User: How does this starting nanobody sit on its target, a DUF1492 domain-containing protein from Eubacteriales?

Target: MADLSPAEILLDSLVPAQRLIKRLQDILKAPVPYVGIDLSQPTKAKIAAFQDNIQSRIDELTAQREKIVGLVKLIPDTTARTVIELRYGLTGSGCQKVPWLDMEELMNYGRHSIFRYHRKGVDQLNQILENGS

Starting binder: QVQLQESGGGLVQPGGSLRLSCAASGSLGSFVSMGWYRQTPGNQRELVATIILLDVIKYADSLKGRFTISRENAENTVYLQMNSLKPEDTAIYYCKYQSLDSRGTLSVYWGQGTQVTVSS

Here is the predicted structure of the unmutated complex.
């Protein structure tokens, strides 16, 4: 029951945020707006307002996610940074974590090394958040 | 360039309360964190409380429960509510602001400090 550190909270938000961004983008592509739009006249203005609200949410989520990605790029240890970037899908779609077993294959590292560098990356990110270095 | 304006410090009796505020202005950049540190003579600055991205809040363990940090809806002002003040809380309280610039460089800004003195 240990509390998550600030870095862990930020990292754990990355995949869910990207999944939500994709779902909201899919809603914008749908031919009929979903729940929350009154289809009476003037329908065109109401559809546009709904789409603007969805796009605004996408923009907010994207901007927040990009801030976290920018902080990850500041992790000093190159190997730890790479483990974090791969684990949280930043080198791909971002919609799923890379499983630990796949991490071993991708990086040609054993399990203990992957976990050690992941922990090091988390610790360095916490230092950035608290101290700025 | 970021400027930080702190206010709310002063002299208070043990058991009293103070509310510090810090307003950031200027070229703020992209917000990362904003919070409070304190320093006594001969010691390094220590964390008191900070608000980080996603409204994540971190307190120094020793101050948990007595101090509360909050932020207005805009991302440029933070408050520190200090209750049940003790003489050991006497220190200069500094505001810190952290931001990312467009190049991805993390910048740290400090306020001038506001004195809090807890004495009978």
């Amino acid at each position: 029951m240990a509390d998550l550190s600030p870095a862990e909270i930020l990292l754990d938000s990355l995949v869910p945020a990207q999944r939500l961004i994709k779902r909201l983008q899919d809603i914008l592509k749908a031919p009929v707006p979903y729940v929350g739009i009154d289809l009476s006249q003037p329908t065109k203005a109401k559809i546009a307002a709904f789409q603007d609200n969805i796009q605004s949410r996408i923009d907010e989520l994207t901007a927040q996610r990009e801030k976290i990605v920018g902080l990850v790029k500041l992790i000093p240890d190159t190997t730890a940074r790479t483990v974090i970037e791969l684990r949280y899908g930043l080198t791909g779609s971002g919609c799923q974590k890379v499983p630990w077993l796949d991490m071993e294959e991708l990086m040609n590292y054993g399990r203990h090394s992957i976990f050690r560098y992941h922990r090091k990356g988390v610790d360095q990110l916490n230092q950035i958040l608290e101290n700025g270095s | 360039q970021v400027q930080l304006q702190e206010s709310g410090g002063g002299l208070v009796q043990p058991g009293g309360s103070l509310r510090l505020s810090c307003a950031a202005s200027g070229s703020l950049g992209s917000f990362v964190s904003m919070g409070w540190y304190r320093q006594t003579p001969g010691n390094q600055r220590e964390l008191v409380a900070t608000i980080i991205l996603l409204d994540v809040i971190k307190y120094a363990d020793s101050l948990k429960g007595r101090f509360t940090i909050s932020r207005e809806n805009a991302e440029n002002t933070v408050y520190l509510q200090m209750n049940s003040l003790k003489p050991e809380d006497t220190a200069i309280y500094y505001c810190k602001y952290q931001s990312l610039d467009s190049r991805g460089t993390l910048s740290v800004y400090w306020g001038q400090g506001t004195q809090v003195t807890v004495s009978s």

Expert: All structures and outcomes here are unverified predictions from a structural model, rather than measurements. Numbering is sequential along each chain, not by an antibody scheme.

The binder's CDR2 loop lays Ile52, Leu53, Leu54 and Val56 against a largely hydrophobic helical surface that includes target Pro6, Ile9, Leu10 and Leu129. CDR3 meets target Leu71, Leu74 and the C-terminal end, while framework Tyr37 hydrogen-bonds to the backbone of target Glu130.

User: What happens on mutating binder leucine 53 to isoleucine and lysine 58 to glycine?

Expert: The variant is predicted to bind worse. Leu53 originally touches target Leu10 and Lys67, and Lys58 touches target Pro6. No reliable pose emerges afterward, so contacts cannot explain the decline.

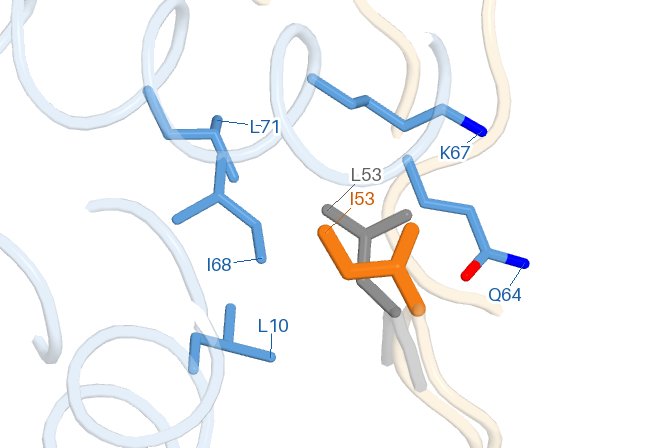
Leucine 53 to isoleucine near target Leu10 and Lys67, with the old side chain gray, the new one orange and target residues blue. In every panel, a dashed line is a polar contact in that particular model; a bond that most other predictions lack is treated as absent in the text.

User: What about lysine 58 to tyrosine and arginine 103 to serine?

Expert: The modelled interface improves, and both mutations carry forward. Tyr58 extends the contact with target Pro6 to Ser5 and Ile9, plausibly because a broad ring covers the start of this helix well. Neither residue at 103 makes steady contact, though the two effects are not separated.

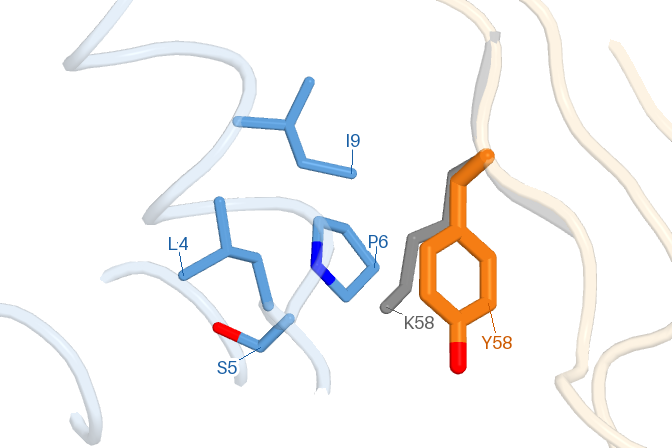
Lysine 58 to tyrosine near target Ser5, Pro6 and Ile9, with the old binder laid onto the new pose.

User: And isoleucine 52 to leucine with glutamine 98 to leucine?

Expert: This pair is expected to help and joins the best design so far. Position 52 keeps target Leu10 and trades Pro6 for Leu129. Position 98 gives up hydrogen bonds to the target backbone but still rests against Leu129. Together, the leucines may give that residue a better hydrophobic surround.

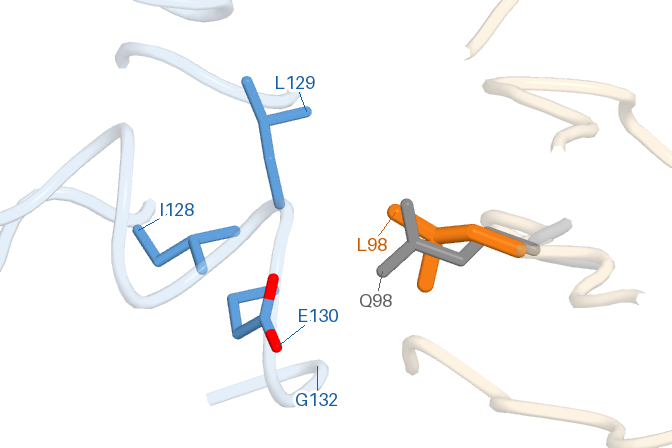
Glutamine 98 to leucine beside target Ile128 and Leu129.

User: How do serine 30 to aspartate and leucine 52 to tryptophan fare?

Expert: They are predicted to weaken binding and are dropped. Asp30 turns a glancing contact with target Lys67 into a salt bridge, and Trp52 adds target Pro6. However, binder Leu54 loses target Ser13 and binder Val56 loses target Leu10, so the bulky ring may displace its neighbors.

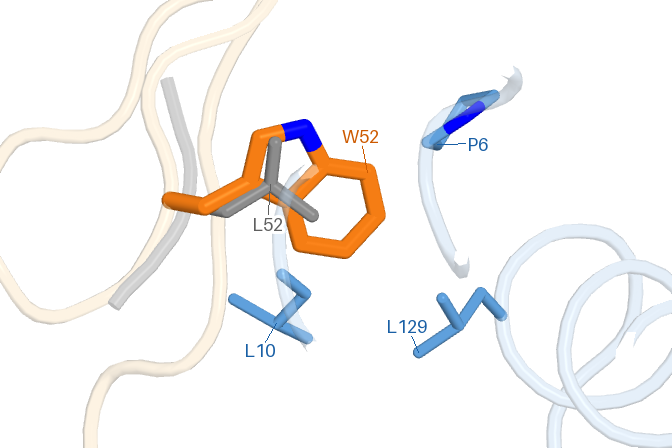
Leucine 52 to tryptophan among target Pro6, Leu10 and Leu129.

User: What of threonine 105 to isoleucine and serine 107 to asparagine?

Expert: The variant outperforms in silico and becomes the best design so far. Neither original residue contacts the target steadily, and of the replacements only Ile105 grazes it, at Ser133. The benefit may be indirect: between them, binder Leu106 loses target Leu74 but gains backbone hydrogen bonds with Ser133.

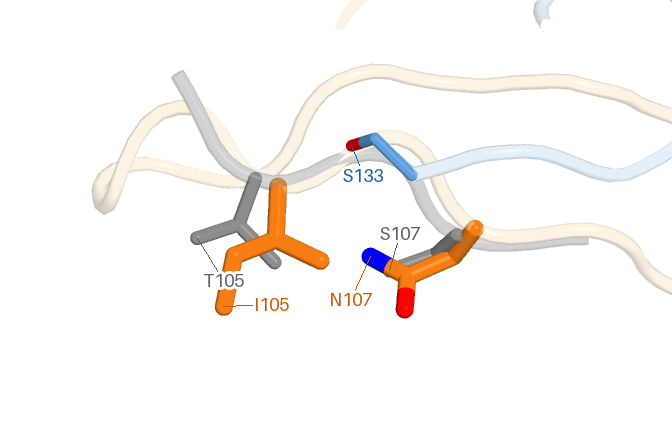
Threonine 105 to isoleucine and serine 107 to asparagine near target Ser133.

User: And tyrosine 58 to glutamine with leucine 106 to proline?

Expert: The modelled interface deteriorates sharply, so neither is kept. Gln58 hydrogen-bonds to the backbone of target Leu4 but loses Ser5. Pro106 touches more of the target yet, lacking an amide hydrogen, retains only part of the hydrogen bonding to Ser133. Either change could be responsible.

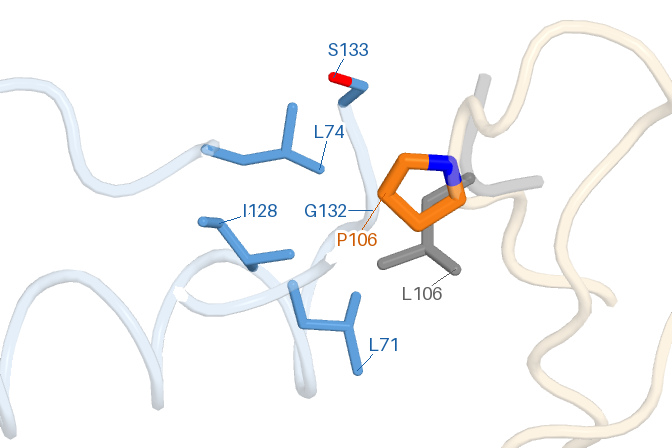
Leucine 106 to proline near target Leu71, Ile128 and Ser133.

User: Suppose we revert leucine 52 to isoleucine and isoleucine 105 to threonine?

Expert: That is expected to hurt greatly. Position 52 shifts from target Leu129 back to Pro6, and position 105 loses its faint touch on target Ser133. Both reversions are discarded.

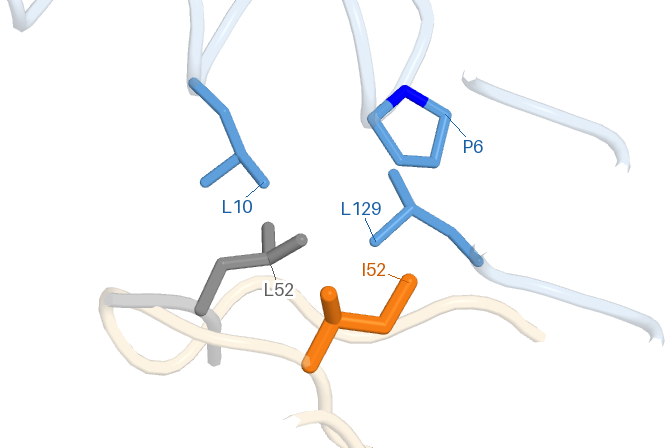
Leucine 52 to isoleucine among target Pro6, Leu10 and Leu129.

User: What if leucine 52 to isoleucine comes with serine 103 to arginine?

Expert: This too is predicted to bind far worse and is dropped. Ile52 again loses target Leu129, while position 103 still lacks steady contact. The shared mutation suggests that leucine's branching bridges target Leu10 and Leu129 better, although it is never tested alone.

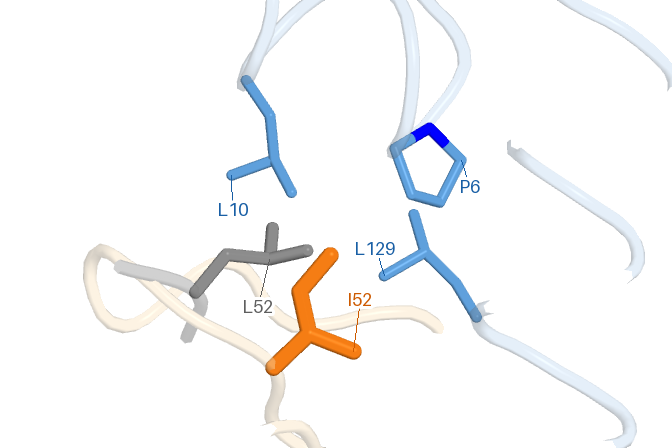
Leucine 52 to isoleucine, with target Pro6, Leu10 and Leu129.

User: How about leucine 98 to isoleucine and leucine 106 to threonine?

Expert: The variant underperforms badly in silico, so both leucines stay. Ile98 still touches target Leu129. Thr106 hydrogen-bonds with target Ser133 but loses Leu71 and Ile128, suggesting that polar contacts do not replace hydrophobic coverage here.

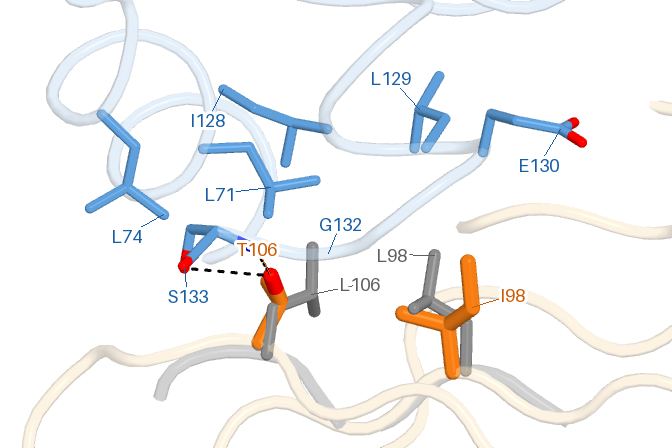
Leucine 98 to isoleucine and leucine 106 to threonine near target Leu71, Ile128, Leu129 and Ser133.

User: And leucine 52 to glutamine with tyrosine 58 to leucine?

Expert: They are predicted to weaken binding greatly and are set aside. Gln52 hydrogen-bonds to the backbone of target Pro6 but leaves Leu129, and Leu58 misses target Ser5. Binder Tyr37 also loses target Glu130. A polar amide may suit the hydrophobic patch poorly.

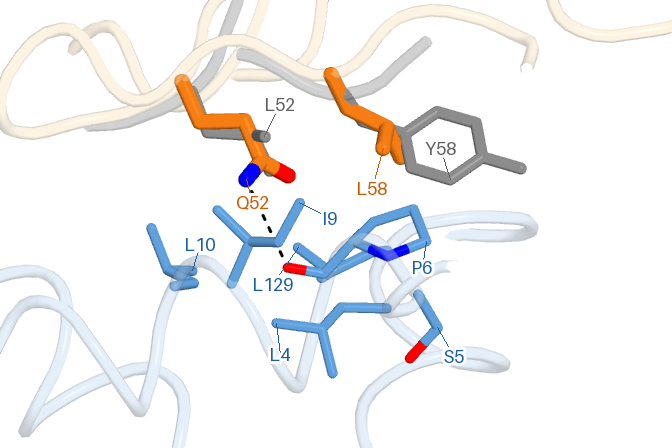
Leucine 52 to glutamine and tyrosine 58 to leucine near target Ser5, Pro6, Leu10 and Leu129.

User: What do serine 30 to tyrosine and leucine 54 to phenylalanine do?

Expert: The modelled interface deteriorates markedly, and neither carries forward. Tyr30 replaces a hydrogen bond to target Lys67 with packing. Phe54 adds target Leu61 and Arg65, but binder Leu52 loses target Leu129 and binder Val56 loses target Leu10. Extra bulk may unseat CDR2.

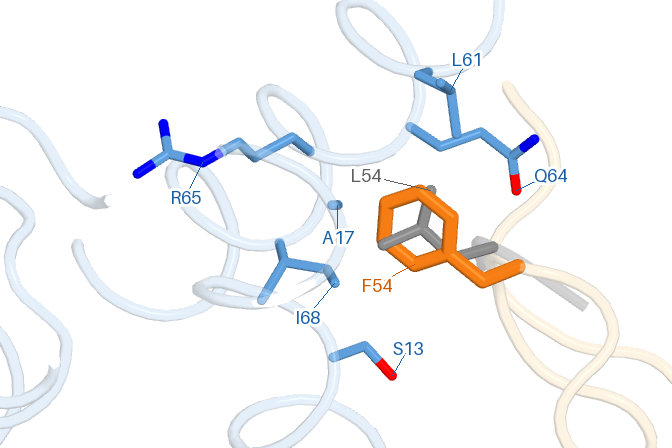
Leucine 54 to phenylalanine near target Ser13, Leu61, Gln64 and Arg65.

User: And glycine 104 to tyrosine with leucine 106 to valine?

Expert: Predicted binding is about unchanged, so the best design so far stands. Tyr104, like the glycine, only brushes the target. Val106 loses target Leu71 but preserves Ile128, Gly132 and the hydrogen bonds with Ser133, which may be enough.

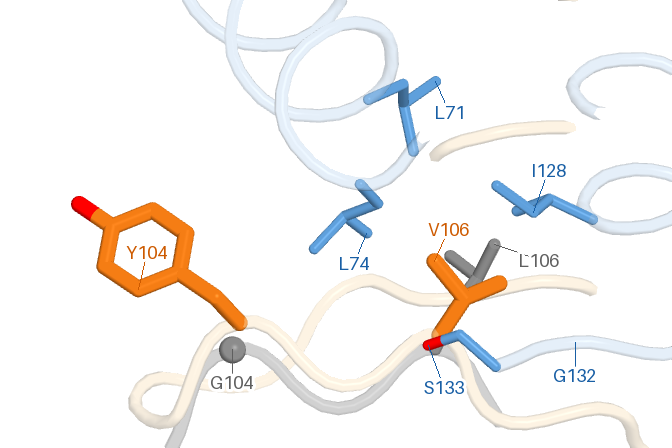
Glycine 104 to tyrosine and leucine 106 to valine near target Leu74, Ile128 and Ser133.

User: What about serine 30 to histidine and glycine 104 to leucine?

Expert: These mutations are expected to hurt and are not kept. His30 touches target Lys67 without serine's hydrogen bond. Leu104 grazes target Leu74 instead of Ser133, and binder Leu106 loses its backbone bonds to Ser133. Either loss of hydrogen bonding could matter.

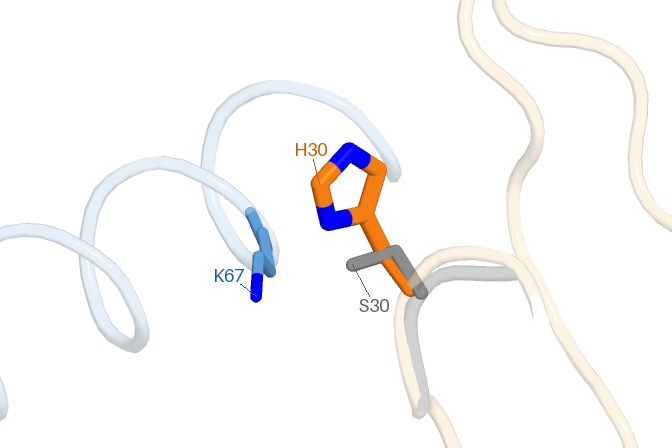
Serine 30 to histidine beside target Lys67.

User: And leucine 52 to isoleucine with tyrosine 58 to lysine?

Expert: The variant is predicted to bind much worse and is discarded. Ile52 touches only target Pro6, abandoning Leu10 and Leu129. Lys58 merely skims target Pro6 and Glu130, so much of the hydrophobic coverage from these positions appears lost.

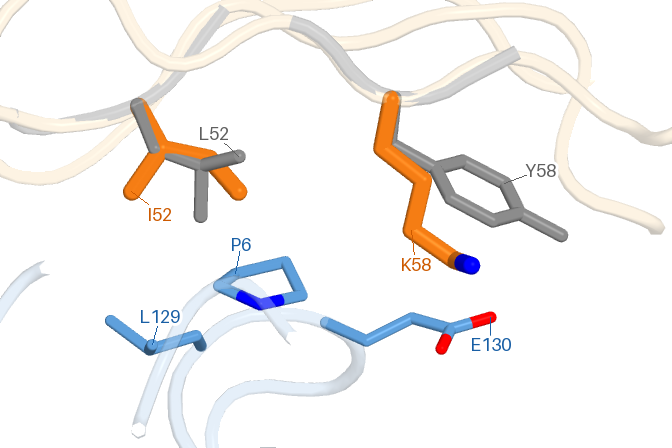
Leucine 52 to isoleucine and tyrosine 58 to lysine near target Pro6, Leu129 and Glu130, with the old binder laid onto the new pose.

User: How do leucine 53 to histidine and leucine 54 to glycine fare?

Expert: They underperform severely in silico, so the leucines remain. Both leucines touch target Gln64 and Ile68, with Leu54 also reaching Ser13 and Ala17. Losing that packing is a plausible cause, but the variant has no dependable pose to confirm it.

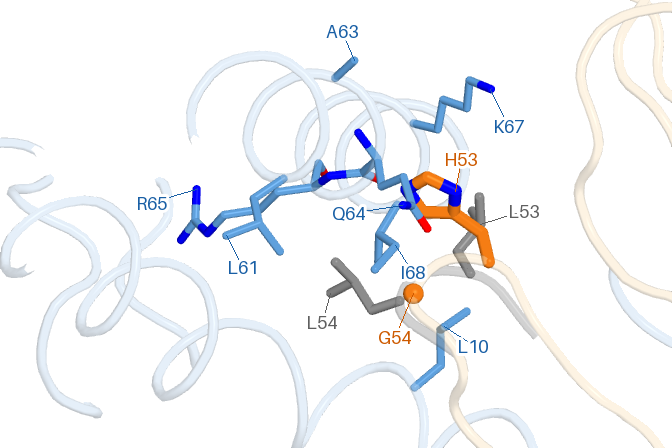
Leucine 53 to histidine and leucine 54 to glycine near target Gln64, Lys67 and Ile68, with the variant laid onto the earlier design's pose.

User: Which design is best overall?

Expert: The one carrying Leu52, Tyr58, Leu98, Ser103, Ile105 and Asn107. It is predicted to bind far better than the start, with a confidently modelled interface.

Final binder: QVQLQESGGGLVQPGGSLRLSCAASGSLGSFVSMGWYRQTPGNQRELVATILLLDVIYYADSLKGRFTISRENAENTVYLQMNSLKPEDTAIYYCKYLSLDSSGILNVYWGQGTQVTVSS

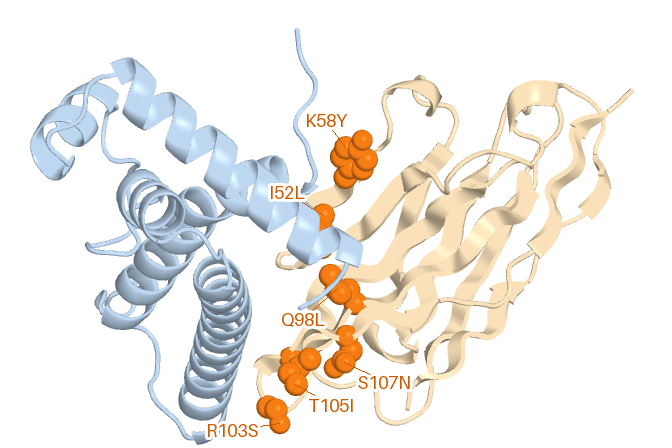
The final complex, with the target pale blue, the binder pale orange and side chains that differ from the start as orange spheres.

User: What does this target want from a binder?

Expert: The predictions favor closely fitted hydrophobic side chains, though paired mutations leave individual roles inferred. In CDR2, that means Leu52 bridging target Leu10 and Leu129, Leu53 and Leu54 against target Gln64 and Ile68, Val56 on target Ile9 and Leu10, and aromatic Tyr58 over target Ser5, Pro6 and Ile9.

In CDR3, they favor Leu98 on target Leu129, and leucine or perhaps valine at 106, with its backbone bonded to target Ser133. Hydrogen bonds from binder Ser30 to target Lys67, and from binder Tyr37 and Lys96 to target Glu130, complete the interface.

They disfavor variants that put bulky rings at binder positions 30, 52 or 54, isoleucine or glutamine at 52, or proline or threonine at 106, or that remove the ring at 58. Added contacts are not expected to help when they cost the central packing.